The starting design is a nanobody (VHH) modelled against a DUF1450 domain-containing protein from Bacillota. All structures and binding effects described here are computational predictions, with no experimental measurements behind them.

Target sequence: MKKIKVCKRCSNLDVDKIKIYGKELNYKVKVGCIGKCSRSCPELTDKFVGRLDKQFIICDSQEEFLKQMYELK

Starting design: QLQLVESGGGLVQAGGSMRLSCAASGSDDDYAMGWHRQAPGKQRELVAAISDRAIYYDDSVKGRFTISRDNTKNTVYLQMNSLKVEDTAVYYCARYALTPTGLDYWGQGTQVTVSS

This is the structural model for those sequences.
Amino acid sequence: MKKIKVCKRCSNLDVDKIKIYGKELNYKVKVGCIGKCSRSCPELTDKFVGRLDKQFIICDSQEEFLKQMYELK
Amino acid sequence: QLQLVESGGGLVQAGGSMRLSCAASGSDDDYAMGWHRQAPGKQRELVAAISDRAIYYDDSVKGRFTISRDNTKNTVYLQMNSLKVEDTAVYYCARYALTPTGLDYWGQGTQVTVSS
């Protein structure tokens, strides 16, 4: 099963939308620390970030992040 | 513009049941519908959602709430059983685009109050 992990504070993503899309696309959705965020890497402040399986994904928009979720596997 | 109309809220005793309805105008598009809730002073949270392929429930409502949909009427229902005081909130119907670029639509909200 595909996995996604996002952070309510650091990902800049609408976590509820990620839950809906995750269920739609058969992801296991976890909310919590993603190990890398704007607090440790200031260049991520305006980025949309999360983990898809083992990869840390950095996007310029939520649209791009959702597209990555659709395209996995 | 798409309109969402909620109904069915009100006052209920703890342990009781209530059914919310939400009707949307249109559509042929692939979308999900669902419910969020917001208690006073709290962030709005996703409660349940339904699409052609999947149903989502928040862990706090699993086994107590059931979401269902009548596609011919573009209506979604939330059956809420075994209600608790902590279920008290304004419940918002929403329609979610299932494409990265689509728009989501929200209703005006309906108050649900659970008294002990």

The nanobody sits across two helical stretches of the target. Along the first, binder framework residues H36 and L46 rest against target D16, with L46 also reaching K19 and I20, while CDR2 meets target K19, K23 and E24. CDR3 covers target I20 and Y21 and extends to E63, L66, K67 and Y70 on the second stretch. Binder D104 forms a salt bridge with target K17, and binder D30 in CDR1 lies near the similarly charged target E24.

Each round changes the binder and is compared with the baseline, the best design up to that point.

## Round 1: R53L+Y56F

In CDR2, R53 forms a salt bridge with target E24, and Y56 lies against target K19 and K23. Predicted affinity falls with these changes, so the starting design remains the baseline. L53 still touches E24 but cannot pair with its charge, and F56 keeps only the K19 contact. The lost salt bridge is a plausible cause, although the two changes are not separated.

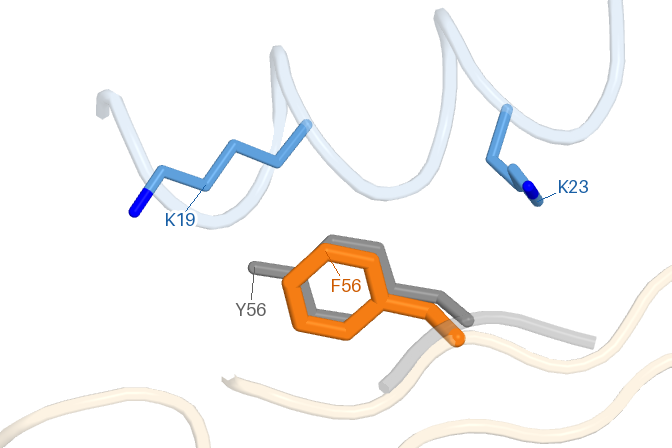
Y56F is shown beside target K19 and K23, with the old side chain in gray, the new one in orange and target residues in blue. In every panel, a dashed line is a polar contact in that particular model; the text counts only contacts that most of the models share.

## Round 2: T99L+P100D

The backbone of T99 in CDR3 hydrogen-bonds to target Y21, while P100 nestles against target E63, L66, K67 and Y70. The pair lowers predicted affinity and is set aside. L99 only grazes Y21, and D100 gives up the proline's packing while bringing a negative charge near E63. Repulsion and a poorer fit of the loop probably both contribute.

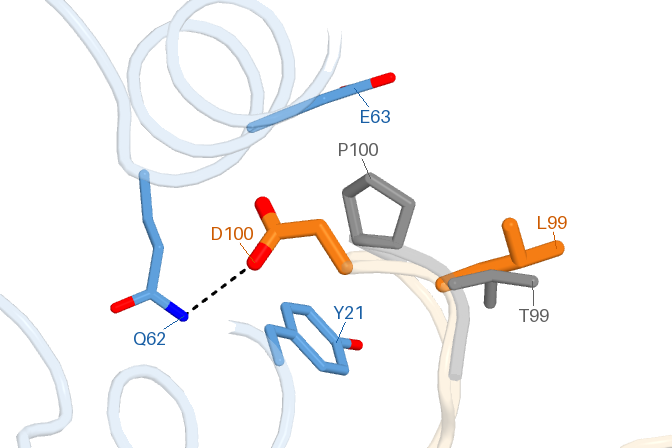
P100D and T99L are shown with target Y21, Q62 and E63, with the old binder superposed on the new pose.

## Round 3: R53G+Y96L

This round replaces R53, the charge partner of target E24, and Y96, a CDR3 residue resting on target I20. Predicted affinity falls, and neither change is kept. G53 has little contact with E24, and L96 only brushes target K17 and I20. Both smaller residues seem to leave target surface uncovered, which a new backbone hydrogen bond from binder A97 to target K17 does not offset.

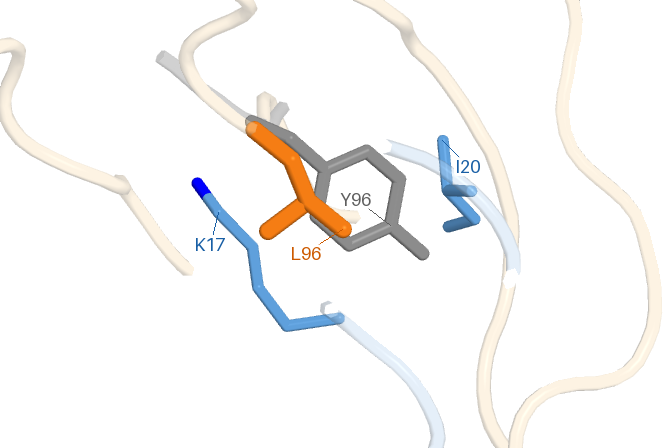
Y96L is shown with target K17 and I20.

## Round 4: Y56N+Y96F

Binder Y56 contacts target K19 and K23, and binder Y96 contacts target I20. Replacing both gives a fall in predicted affinity, leaving the baseline as it is. The variant cannot be placed reliably, so its contacts offer no explanation. Asparagine removes an aromatic ring and phenylalanine removes a hydroxyl, and either loss could matter.

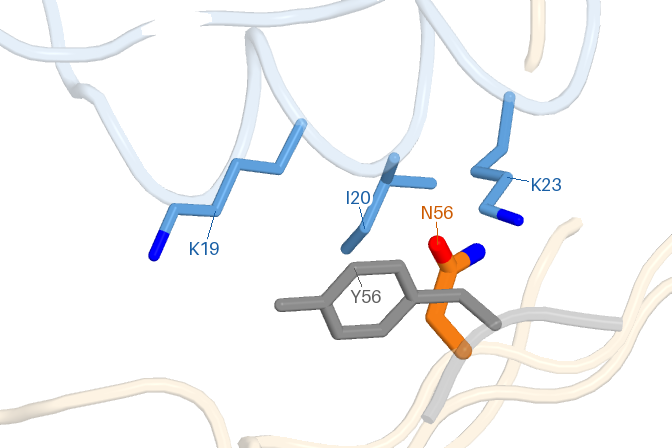
Y56N is shown with target K19, I20 and K23.

## Round 5: D28L+Y56W

D28 in CDR1 has no persistent contact with the target, whereas Y56 lies along target K19 and K23. Predicted affinity rises, and D28L+Y56W becomes the baseline.

L28 remains out of steady contact, and W56 rests on K19. Elsewhere, binder Y96 adds packing against target K17 and Y21, binder R53 gains a hydrogen bond to the backbone of target E24, and binder D30 is no longer close to E24. The broad tryptophan ring may suit the hydrocarbon part of the lysine and help seat the interface, but removing an acidic residue from CDR1 could also contribute.

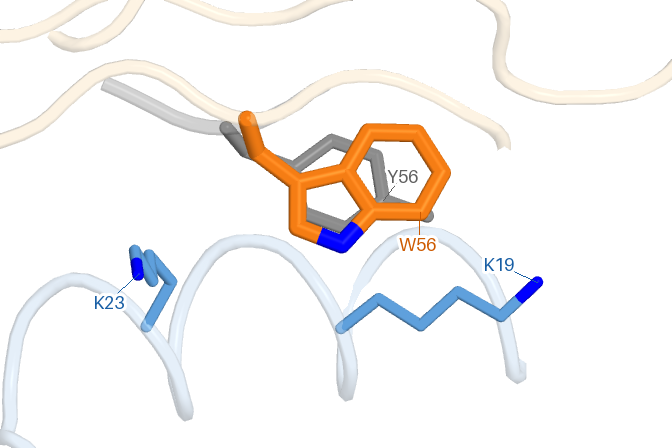
Y56W is shown with target K19 and K23.

## Round 6: S51Q+W56Q

S51 in CDR2 hydrogen-bonds to target E24, and W56 leans on target K19. With glutamine at both sites, predicted affinity falls sharply and the variant is dropped. No dependable binding geometry emerges. Glutamine may be too long to reproduce the serine's hydrogen bond, and it lacks the flat surface of tryptophan.

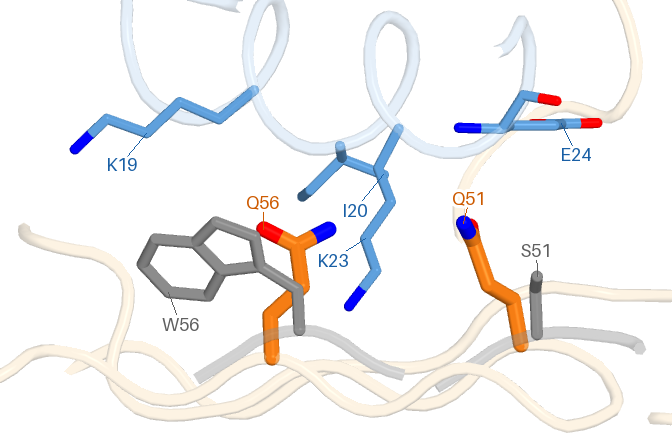
W56Q and S51Q are shown with target K19, I20, K23 and E24.

## Round 7: R53H+L98W

R53 engages both the charge and the backbone of target E24. L98 in CDR3 lies against target Y21 and E24, and its backbone hydrogen-bonds to target Y21 and Y70. The result is a large fall in predicted affinity, and the baseline stands. The variant's placement is uncertain, but the shorter, mostly neutral histidine probably cannot keep the salt bridge, and tryptophan may crowd the leucine's site.

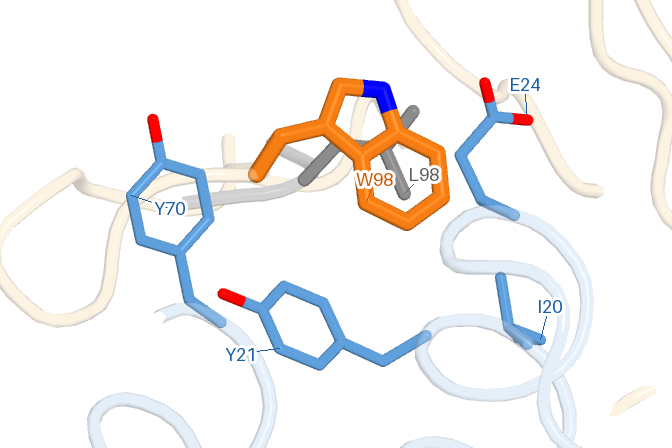
L98W is shown with target I20, Y21, E24 and Y70.

## Round 8: S51T+P100E

S51 supplies a hydrogen bond to target E24, and P100 fits against target L66, K67 and Y70. Predicted affinity falls, so the pair is not retained. The binder shifts, with T51 touching E24 without the hydrogen bond and E100 lying against the negatively charged target E63. As in round 2, an acid at binder position 100 appears poorly matched to its surroundings, though the lost hydrogen bond may share responsibility.

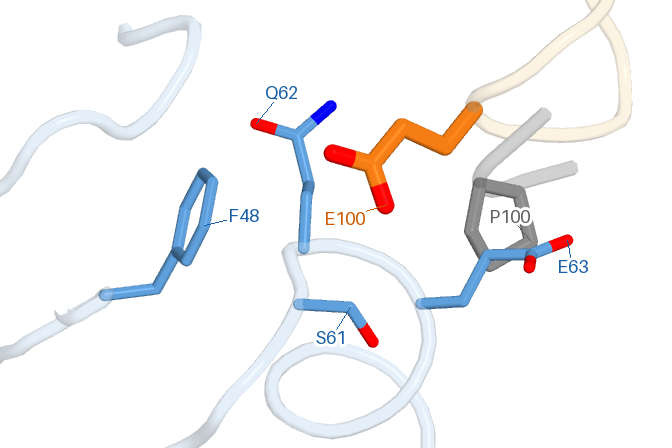
P100E is shown with target F48, S61, Q62 and E63, with the old binder superposed on the new pose.

## Round 9: W56Y+L98H

W56, which contacts target K19, returns to tyrosine, and histidine replaces L98 beside target Y21, E24 and Y70. Predicted affinity falls steeply, and the baseline is kept. The complex is too uncertain for contacts to be assigned. Because tyrosine at position 56 supports a defined interface in the starting design, the polar histidine is the likelier source of disruption, although it is not tested alone.

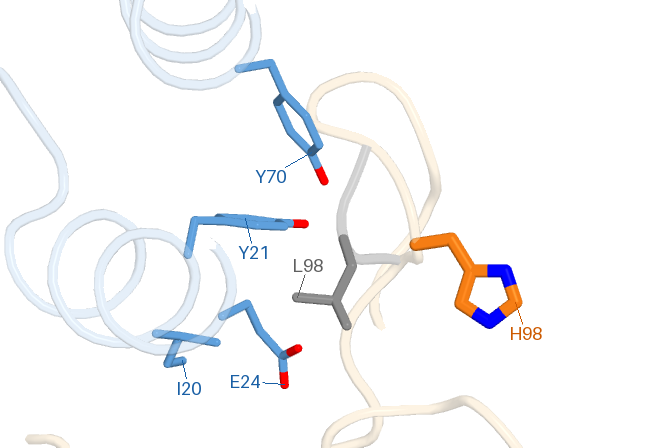
L98H is shown with target I20, Y21, E24 and Y70.

## Round 10: I55Y+Y96N

I55 in CDR2 only skims target K23, while Y96 spans target K17, I20 and Y21. A large fall in predicted affinity rules this pair out, and the binder has no well-defined position. Asparagine is probably too short and polar to cover the tyrosine's patch. The added bulk at position 55 may carry its own cost.

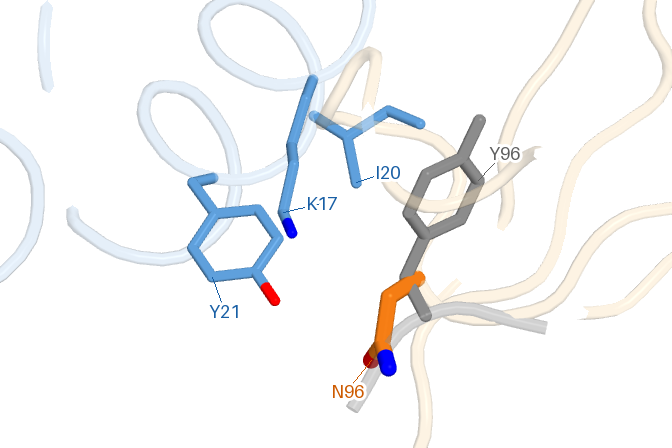
Y96N is shown with target K17, I20 and Y21, with the variant superposed on the earlier design's pose.

## Round 11: I55L+Y96R

The same positions change again: I55 at the edge of target K23, and Y96 over target K17, I20 and Y21. Predicted affinity stays about level, and the baseline is unchanged.

L55 remains marginal. R96 keeps the packing against K17 and I20 and adds a salt bridge to target D14, but it puts a positive charge near K17, and binder L98 and T99 lose their backbone hydrogen bonds to Y21. These gains and losses plausibly cancel, suggesting that a long side chain can take over part of the ring's role.

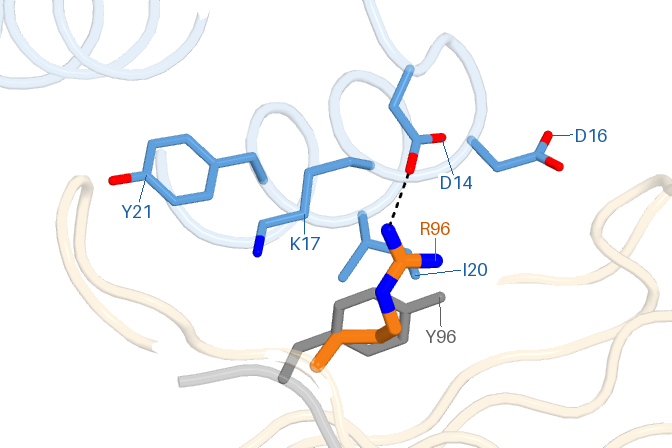
Y96R is shown with target D14, D16, K17, I20 and Y21.

## Round 12: P100K

The only change is at P100, which sits against target L66, K67 and Y70. Predicted affinity falls sharply, so proline stays. The lysine variant yields no trustworthy arrangement. Since acidic replacements also accompany losses, charge alone is unlikely to explain this position, and proline's compact shape and restraint on the backbone probably matter more.

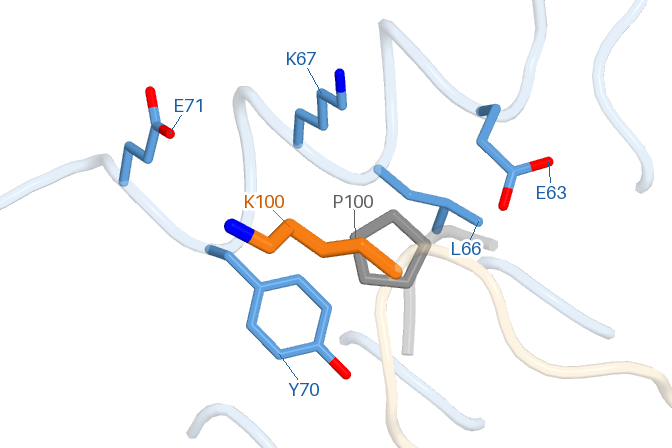
P100K is shown with target E63, L66, K67, Y70 and E71.

## Round 13: Y96L

Y96, covering target K17, I20 and Y21, now becomes leucine without a second change. The fall in predicted affinity is large, and tyrosine is retained. L96 makes only glancing contact with I20. Binder H36 also loses target D16, and hydrogen bonds from binder R53 to the target E24 backbone and from binder L98 to Y21 disappear. Hydrophobicity alone seems insufficient here, as the side chain apparently needs enough reach to span the patch.

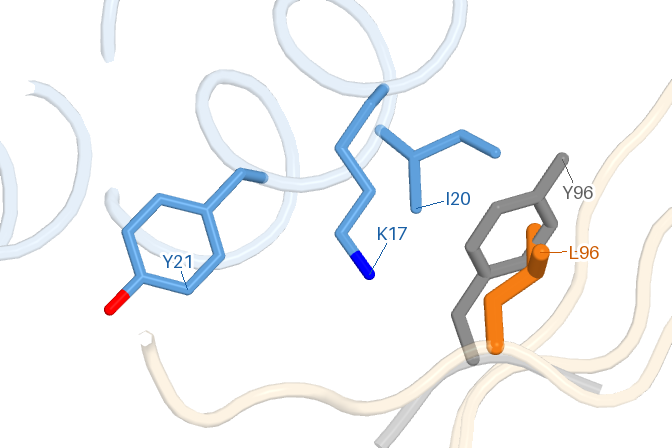
Y96L is shown with target K17, I20 and Y21.

## Round 14: R53P+I55Y

R53 holds target E24 through a salt bridge and a hydrogen bond, and I55 has only slight contact with target K23. Together the changes lower predicted affinity greatly and are discarded. No reliable complex is obtained. Proline removes the positive charge and may distort CDR2, but I55Y also appears in round 10 and cannot be excluded as a cause.

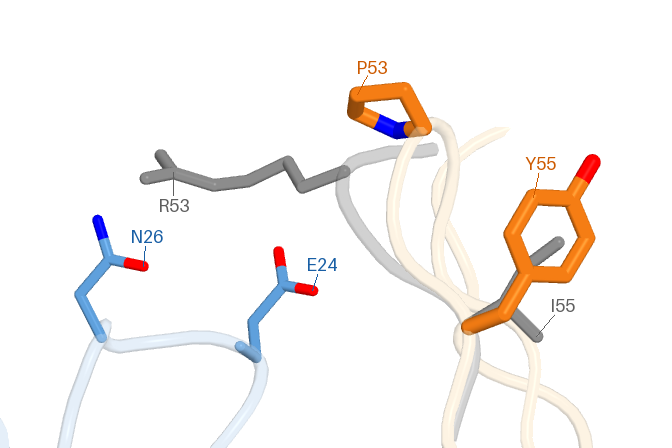
R53P and I55Y are shown with target E24 and N26, with the variant superposed on the earlier design's pose.

## Round 15: A32L+T99M

A32 in CDR1 lightly touches target I20, and the T99 backbone hydrogen-bonds to target Y21. Predicted affinity falls far below that of the baseline, which is kept. The binding geometry is unresolved, so contacts do not explain the loss. Both replacements are larger, making crowding of the interface or the binder's own loops a possibility.

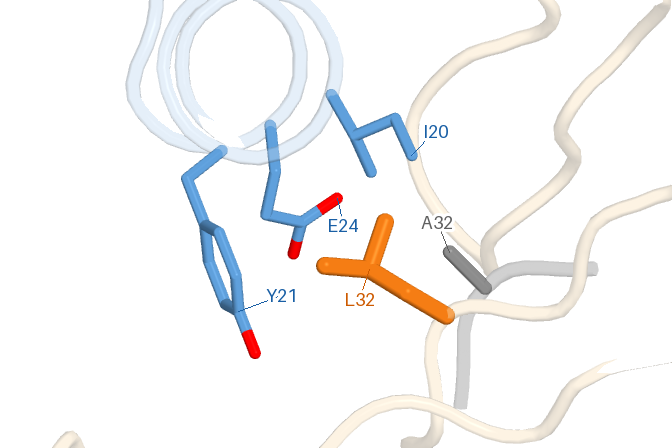
A32L is shown with target I20, Y21 and E24.

## Round 16: A54E+W56D

In CDR2, A54 rests against target K23 and W56 against target K19. Introducing acids at both sites brings a steep fall in predicted affinity, and neither is carried forward. Although the new charges are opposite to those of the lysines, the binder finds no convincing placement. These lysines may serve better as packing surfaces than as charge partners, and binder E54 could also repel target E24.

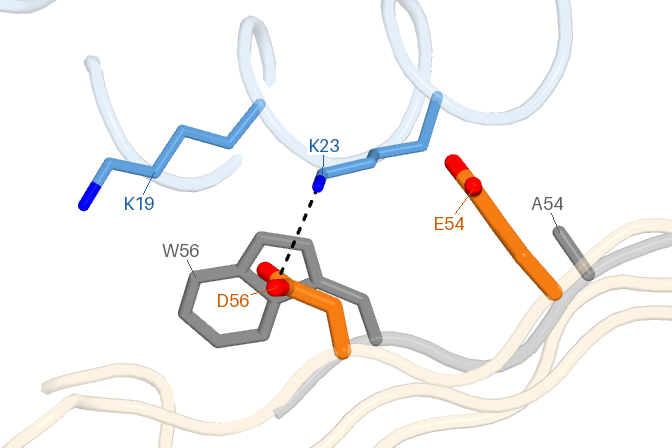
W56D and A54E are shown with target K19 and K23.

## Round 17: P100I+G102E

Within CDR3, P100 meets target L66, K67 and Y70, and G102 just reaches target K17. Predicted affinity falls heavily, leaving the baseline in place, and the modelled complex is too doubtful to interpret. Isoleucine is nonpolar but lacks proline's ring, while glutamate has less backbone freedom than glycine, so either could alter the loop's shape.

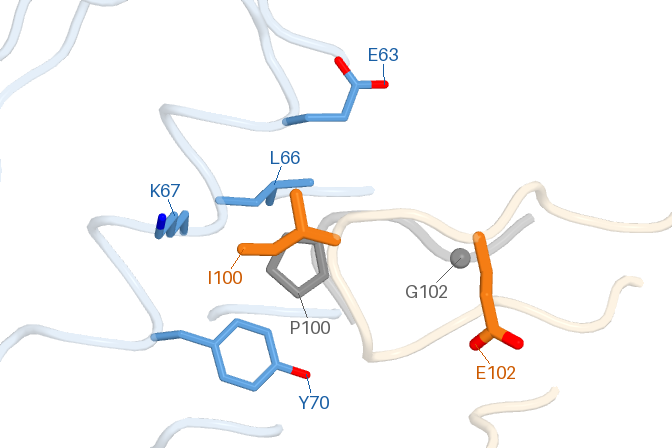
P100I and G102E are shown with target E63, L66, K67 and Y70.

## Round 18: A54T

A54 presents its methyl group to target K23. With threonine in its place, predicted affinity rises, and A54T joins the baseline. T54 keeps the K23 contact and adds a hydrogen bond to target E24, while binder R53 loses its packing against E24 but retains the salt bridge. The benefit probably comes from adding a hydroxyl within reach of E24 while preserving a small nonpolar surface for K23.

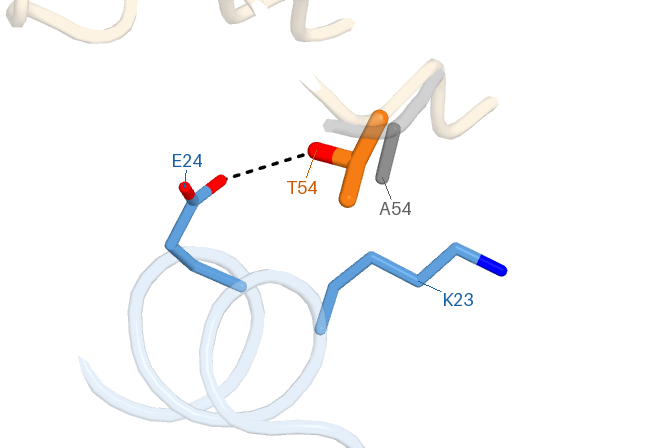
A54T is shown with target K23 and E24.

## Round 19: D29S+L103Q

Neither D29 in CDR1 nor L103 in CDR3 contacts the target consistently. Predicted affinity rises, and both changes are carried forward. S29 and Q103 also make no lasting contact, so the interface does not explain the gain. An indirect effect on charge or loop conformation is possible, but neither change can be credited alone.

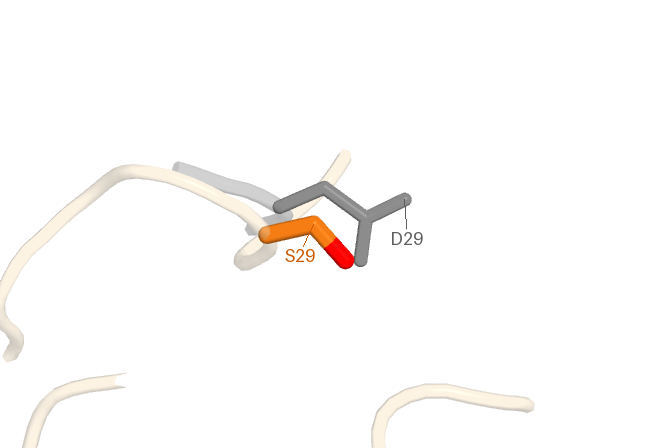
D29S is shown with no target residue near enough to be drawn.

## The final design

The best design overall has this sequence: QLQLVESGGGLVQAGGSMRLSCAASGSLSDYAMGWHRQAPGKQRELVAAISDRTIWYDDSVKGRFTISRDNTKNTVYLQMNSLKVEDTAVYYCARYALTPTGQDYWGQGTQVTVSS

It carries D28L+D29S+A54T+Y56W+L103Q. Its predicted affinity is far above that of the starting design, and its interface is modelled with confidence.

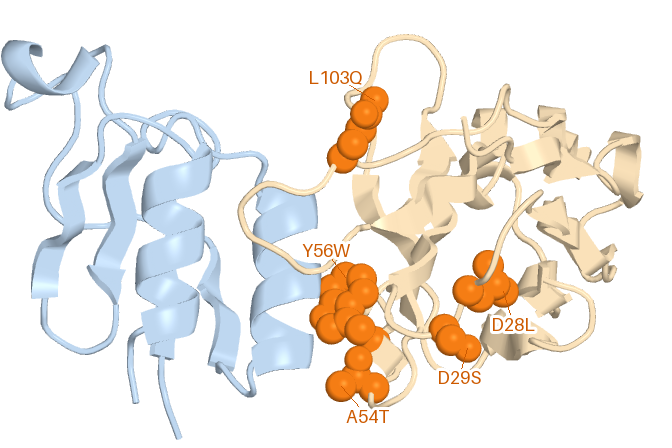
The whole final complex is shown with the target in pale blue, the binder in pale orange and side chains that differ from the start as orange spheres.

The predictions favor a binder that surrounds target E24 with polar partners: small hydroxyl side chains at S51 and T54, and a positive charge at R53. They also favor broad aromatic surfaces, with W56 over target K19 and K23, and Y96 over target K17, I20 and Y21. Arginine at position 96 roughly matches tyrosine when paired with I55L. Further along CDR3, the preferred arrangement keeps L98 and T99 with their backbone hydrogen bonds to target Y21, and the compact P100 against target L66, K67 and Y70. Binder H36, L46, A49, T101 and D104 complete the interface but are not varied.

The predictions disfavor either charge at binder position 100 and shorter side chains at 96. Evidence from paired changes also argues against nonaromatic polar residues at 56, loss of the arginine at 53, larger residues at 32, 51 and 99, and rings at 55 and 98.